Mutating a minibinder against a Xenorhabdus AMP-binding protein

The binder covered a largely hydrophobic helix of an AMP-binding protein from Xenorhabdus, along with the start of the target chain, a short strand and nearby loops. Its own 63 residues formed an opening loop and two helices. All structures and outcomes described here are predictions from a model, unverified by experiment.

Target sequence: TLTYRQLNQRANQLAAVIRQYSLQADTPIALYLDRSLEMVISMLAVLKAGGAYVPISPAYPAERVQFMLADTAAPCVVTQQRHLTTLTEYAQALAEPPILLAADNPAITKNQPVENPVSINKPADL

Starting binder: NDDFVFDYDDPESRREIREIILELAREKFEALKELASEGDSRFLERVIRNYRRIRRSLRERFR

Predicted structure:
């Protein structure tokens, strides 16, 4: 469990990472996550970064996931460490493989700002 | 209150976070709509489509 403050801070840090790969408003960002705290953090982070989130369920069949990744052409996929091997395998078939960001890996977000992002969205109460 | 505990397994926590996510999505939608008023109808279509996708995802994932 986390406090809502901690939740917001983690989302802000992840949003800063996502913004490094999504320089235009409404850039598609794929979310490949089990239902979890990480899913919540990641949904918040994509919105805070100004991206268009595109959910891809890990429960979908491989062919469906592969089609969605190709069709979406997202510059990055926010996921979890347990899915990295699977997504790396899927990405090998793509002309432009996305960057894979594991939301549950603290190394991805350490040293990123915890404050709400300024330039794209203003979250109401987080 | 930012100091309250969020528990993903608690339905009230899920309901609260769903509303927070929806509010962020609404704020994003309104800001992008204002940007689109400068004449780019393709951009506005994408913004509306994504907003509808977010609302559908919230209904399905936070039941």
């Amino acid at each position: 469990t986390l406090t809502y403050r901690q939740l917001n801070q983690r989302a802000n840090q992840l949003a800063a990472v996502i913004r490094q790969y999504s320089l235009q408003a409404d850039t598609p960002i794929a979310l490949y996550l089990d239902r979890s705290l990480e899913m919540v953090i990641s949904m918040l982070a994509v919105l805070k970064a100004g991206g268009a989130y595109v959910p891809i369920s890990p429960a979908y069949p491989a062919e469906r996931v592969q089609f969605m990744l190709a069709d979406t052409a997202a510059p990055c996929v926010v996921t979890q460490q347990r899915h990295l091997t699977t997504l790396t395998e899927y990405a090998q078939a793509l002309a432009e493989p996305p960057i894979l960001l594991a939301a549950d890996n603290p190394a991805i977000t350490k040293n990123q700002p915890v404050e709400n992002p300024v330039s794209i969205n203003k979250p109401a109460d987080l | 209150n930012d100091d309250f505990v969020f528990d993903y397994d608690d339905p009230e926590s899920r309901r609260e976070i769903r509303e927070i996510i929806l509010e962020l999505a609404r704020e994003k939608f309104e800001a992008l709509k204002e940007l689109a008023s400068e004449g780019d109808s393709r951009f506005l279509e994408r913004v509306i489509r994504n907003y509808r996708r977010i609302r559908r995802s919230l209904r399905e994932r936070f039941r």

Each design was made from, and compared with, the best binder so far, called the reference. Mutations always refer to the binder.

The first design, F6Y with N50R, was computed to be strongly unfavorable. Binder Phe6 had nestled among target Tyr4, Leu7, Leu37 and Val40, while binder Asn50 hydrogen-bonded to the backbone of target Tyr53. The mutant could not be placed reliably, and neither mutation could be blamed alone.

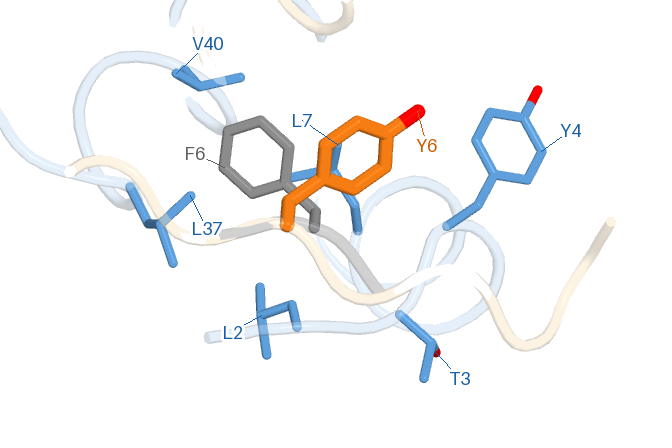
F6Y is shown with the old side chain gray, the new one orange, and target residues including Tyr4, Leu7, Leu37 and Val40 blue. These views use one predicted model apiece and draw its polar contacts as dashes; the discussion ignores those that don't recur across predictions.

D3Y left predicted binding about the same. The binder's loop lost its salt bridge to target Arg5 and a neighboring backbone hydrogen bond, suggesting that neither was essential.

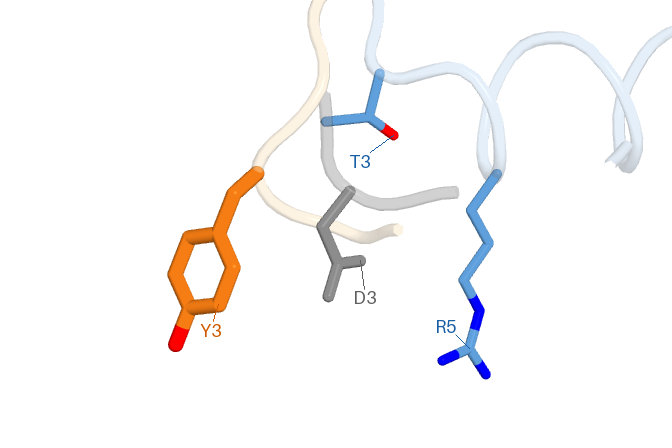
D3Y is shown beside target Thr3 and Arg5.

With K28E, the modelled interaction became far weaker. Lys28, in the binder's first helix, had paired with target Asp26 and rested against Gly50 and Gly51. Glutamate may have been repelled by that aspartate, although no dependable complex emerged to show it.

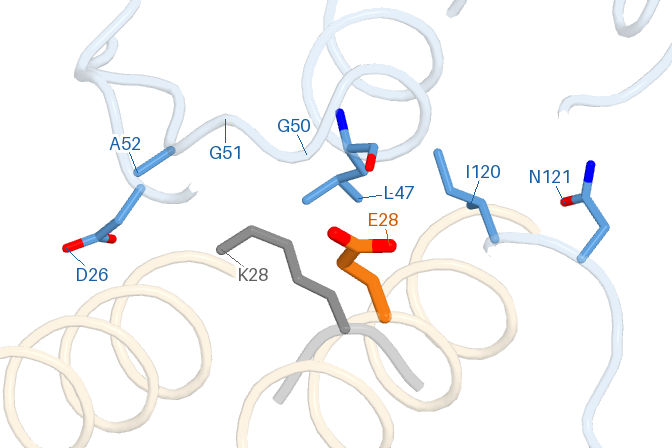
K28E is shown near target Asp26, Gly50 and Gly51.

K28Q was computed to be roughly neutral. Glutamine gave up the salt bridge but hydrogen-bonded to the backbone of target Gly50 and Gly51, while binder Asn50 switched its hydrogen bond from target Tyr53 to Asp26. The new bonds plausibly offset the loss.

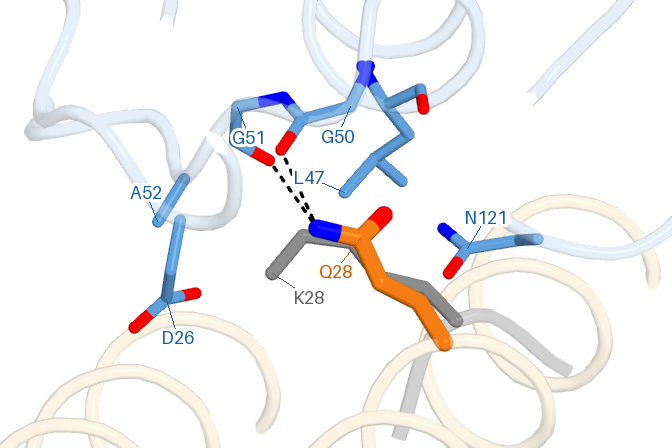
K28Q is shown with target Asp26, Gly50, Gly51 and Asn121.

D3R made little predicted difference. As with tyrosine, the salt bridge and neighboring backbone bond to target Arg5 disappeared. Since even reversed charge was tolerated, this side chain probably contributed little.

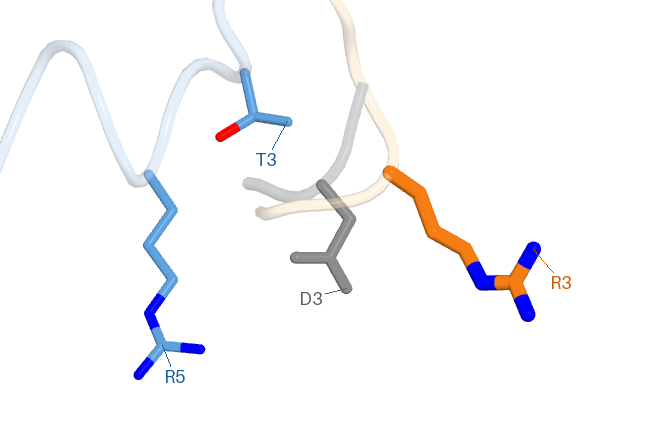
D3R is shown beside target Thr3 and Arg5.

Together, F6W and E16Y were expected to hurt. Binder Trp6 kept the backbone bond to target Leu2 but no longer lay against Tyr4, and binder Tyr16 only grazed that ring, to which glutamate had hydrogen-bonded. A looser hold on target Tyr4, through either mutation or both, was a likely cause.

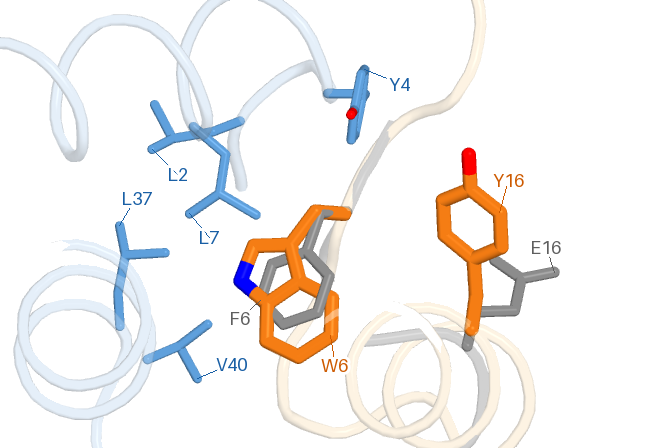
F6W and E16Y are shown with target Leu2, Tyr4, Leu7, Leu37 and Val40.

The design carrying V5E and L32F was predicted to bind better. Binder Glu5 hydrogen-bonded to target Thr1, which valine had simply touched. Binder Phe32 spread across target Ala25, Asp26 and Gly50, where leucine had reached only Asp26, and binder Asn50 again switched to that aspartate. Either the polar bond or the broad ring could have supplied the gain. This design replaced the starting binder as the reference.

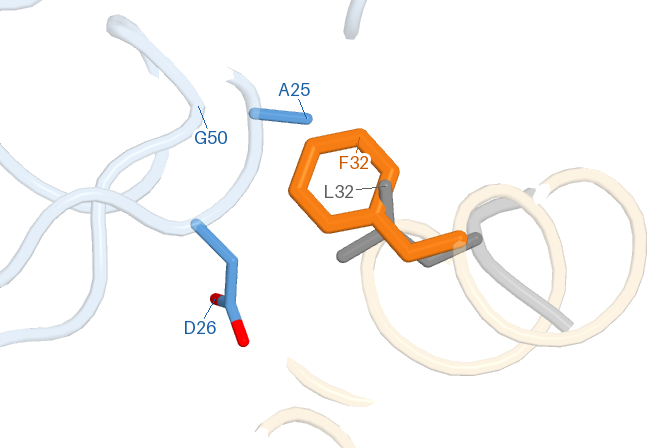
L32F is shown against target Ala25, Asp26 and Gly50.

Y8F left the modelled interaction essentially unchanged and was not kept. Like tyrosine, phenylalanine lay against target Arg35, Met39 and Val40, and it also reached Ser36. Binder Arg14 came near the like-charged target Arg35, perhaps offsetting contacts gained elsewhere.

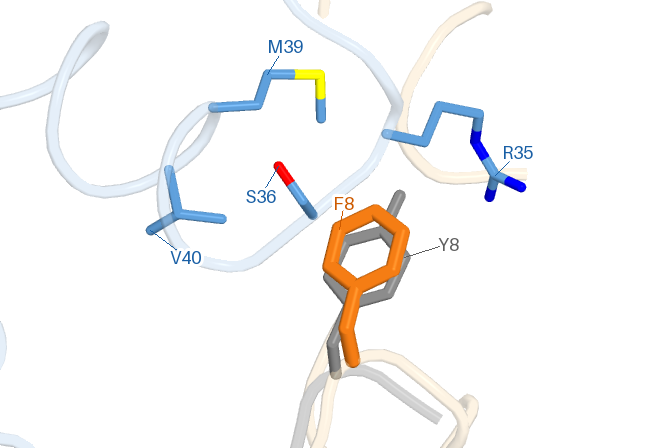
Y8F is shown with target Arg35, Ser36, Met39 and Val40.

I21L was computed to be favorable and was carried forward. Both isomers touched Met43 and Leu44 on the target helix, and contacts elsewhere were both gained and lost. Leucine generally suits a helix better than beta-branched isoleucine, but the contacts themselves did not explain the gain.

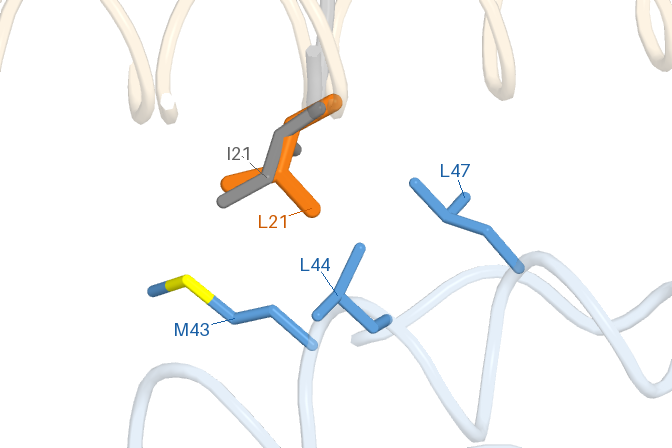
I21L is shown against target Met43, Leu44 and Leu47.

Y8F, repeated on the new reference, was predicted to bind worse. The ring kept its partners, and binder Arg14 again approached target Arg35. This time, however, binder Asp3 lost its salt bridge to target Arg5, and binder Glu16 its hydrogen bond to target Tyr4. The cost of removing the hydroxyl apparently depended on the surrounding sequence.

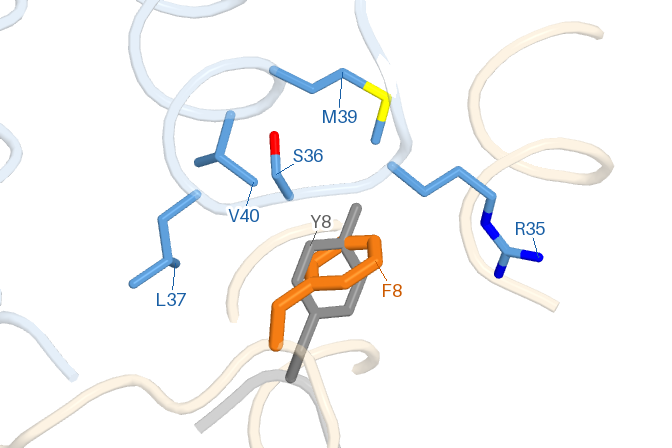
Y8F is shown among target Arg35, Ser36, Leu37, Met39 and Val40.

K28S was expected to hurt greatly. The model found no trustworthy arrangement for the complex. Serine was perhaps too short to replace lysine's contacts with target Asp26, Gly50 and Gly51.

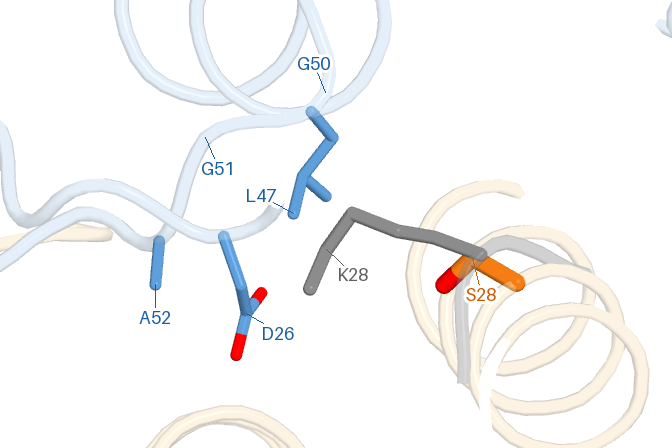
K28S is laid onto the earlier design's pose, near target Asp26, Gly50 and Gly51.

K28N strengthened the modelled interaction and joined the reference. Asparagine traded lysine's contacts for a hydrogen bond to the backbone of target Leu47, a residue that binder Leu21 now touched too. Positive charge thus seemed unnecessary here. Lysine, glutamine and asparagine could all offer a hydrogen-bond donor, which glutamate lacked, with more reach than serine.

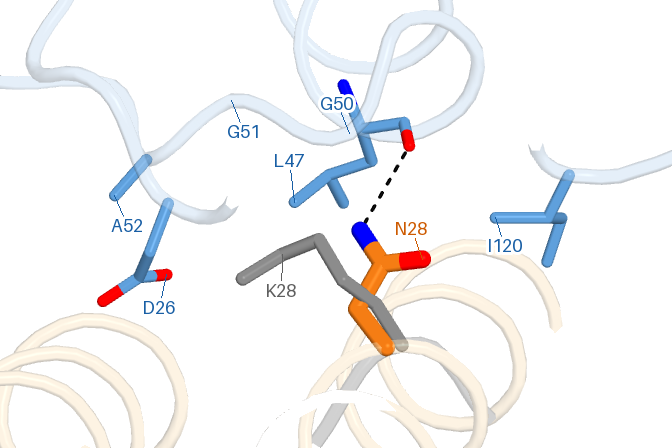
K28N is shown with target Asp26, Leu47, Gly50 and Gly51.

D2M was computed to be highly unfavorable. Binder Asp2 had lain against target Arg5 and made backbone hydrogen bonds with Tyr4 and Arg5. Its negative charge may have suited that arginine, but the mutant's placement was too uncertain to establish a cause.

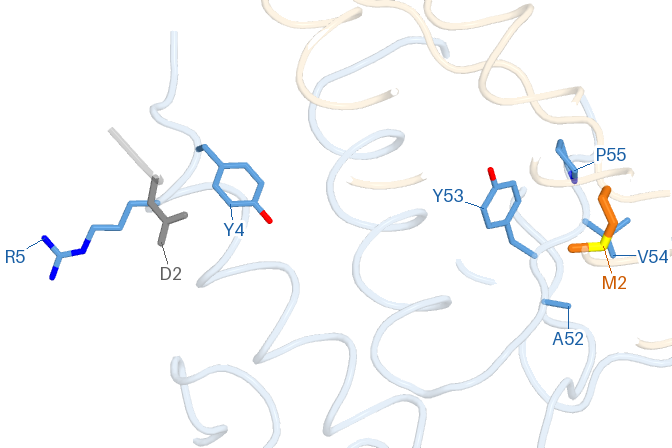
D2M is overlaid on the earlier design's pose, with target residues including Tyr4 and Arg5.

The pair I17M and R61L was expected to help, and both entered the reference. Binder Met17 kept isoleucine's contacts with target Tyr4 and Val40 and extended to Leu44. Binder Leu61 covered target Met39 as well as Met43, and binder Ser57 regained a hydrogen bond to target Tyr53. Fuller nonpolar coverage of the target helix was a plausible reason, though neither mutation was tested alone.

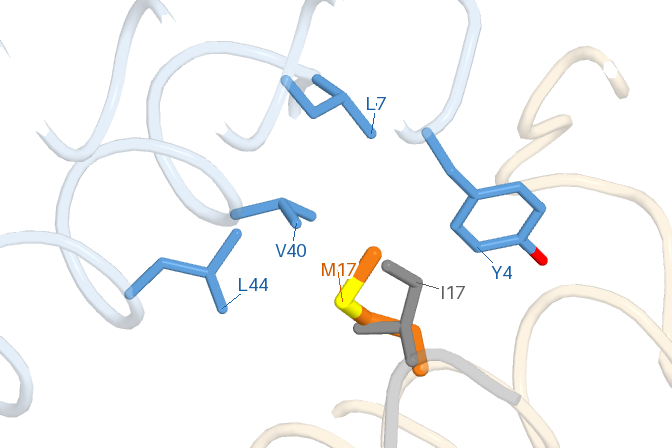
I17M is shown among target Tyr4, Leu7, Val40 and Leu44.

Combining N50Q with I54F made the modelled interaction much weaker. Binder Gln50 lacked asparagine's hydrogen bond to target Asp26, while binder Phe54 left target Ala52 and reached Met43 and Leu47. Binder Phe32 and Leu35 also lost contacts, suggesting that one or both larger side chains had shifted the helices.

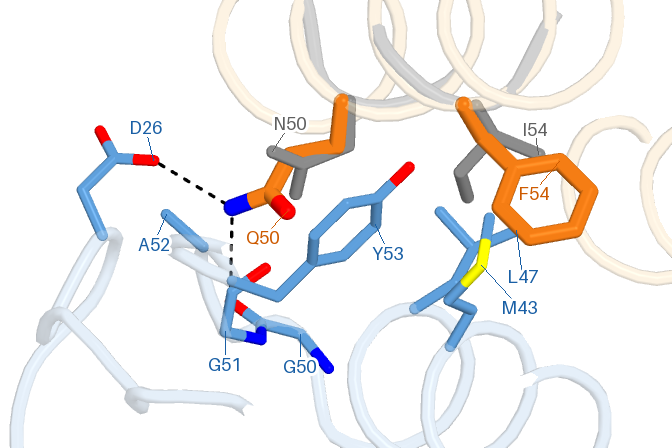
N50Q and I54F are shown near target Asp26, Met43, Leu47, Ala52 and Tyr53, with the old binder laid onto the new pose.

The Y8D design was predicted to bind far worse. Aspartate formed a salt bridge with target Arg35 but abandoned the ring's contacts with Met39 and Val40, and binder Arg14 drew near the same arginine. A charge pair was apparently a poor exchange for covering that nonpolar patch.

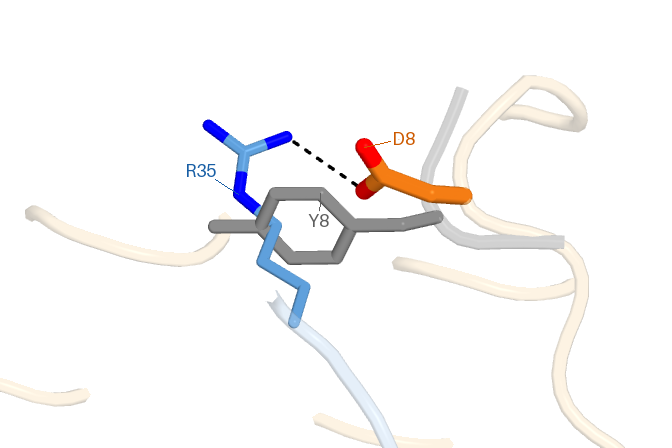
Y8D is shown beside target Arg35, with the old binder laid onto the new pose.

For F6M, the computed effect was strongly unfavorable. Methionine preserved the backbone bond to target Leu2 and the contact with Leu7, but lost Tyr4, Leu37 and Val40. Although hydrophobic, the flexible chain probably could not fill the pocket as the flat ring had.

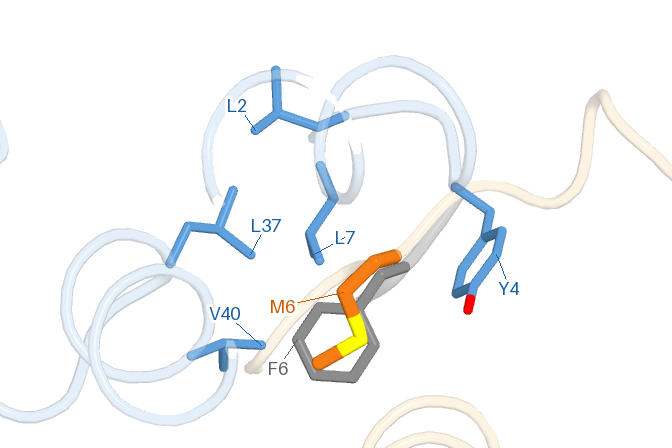
F6M is shown among target Leu2, Tyr4, Leu7, Leu37 and Val40.

The best design overall carried V5E, I17M, I21L, K28N, L32F and R61L. It was predicted to bind far better than the starting binder, with a confidently modelled interface.

Final binder: NDDFEFDYDDPESRREMREILLELARENFEAFKELASEGDSRFLERVIRNYRRIRRSLRELFR

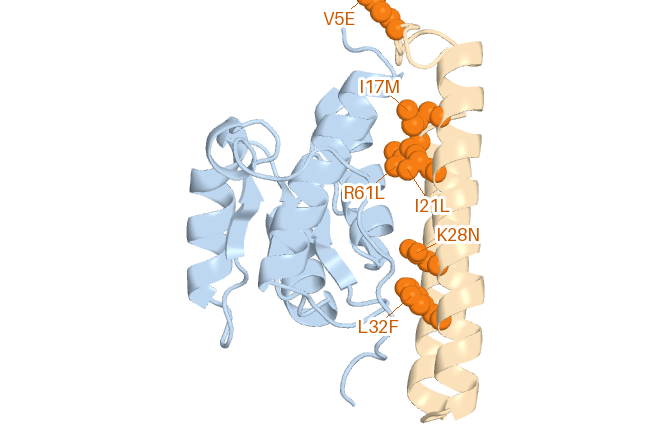
The final complex is shown with the target pale blue, the binder pale orange and the mutated side chains as orange spheres.

The predictions favored a binder whose loop paired its backbone with target Leu2, Tyr4 and Arg5, keeping aspartate at binder position 2, phenylalanine at 6 and tyrosine at 8, while position 3 tolerated change. Over the target helix they favored nonpolar side chains, notably binder Met17, Leu21 and Leu61. Short amides suited positions 28 and 50, reaching the backbone of target Leu47 and the nearby Asp26, respectively. Binder Glu5 and Phe32, like Met17 and Leu61, were supported only as a pair. The predictions argued against replacing the loop's rings at 6 and 8, placing methionine at 2, using glutamate or serine at 28, or enlarging 50 and 54 together.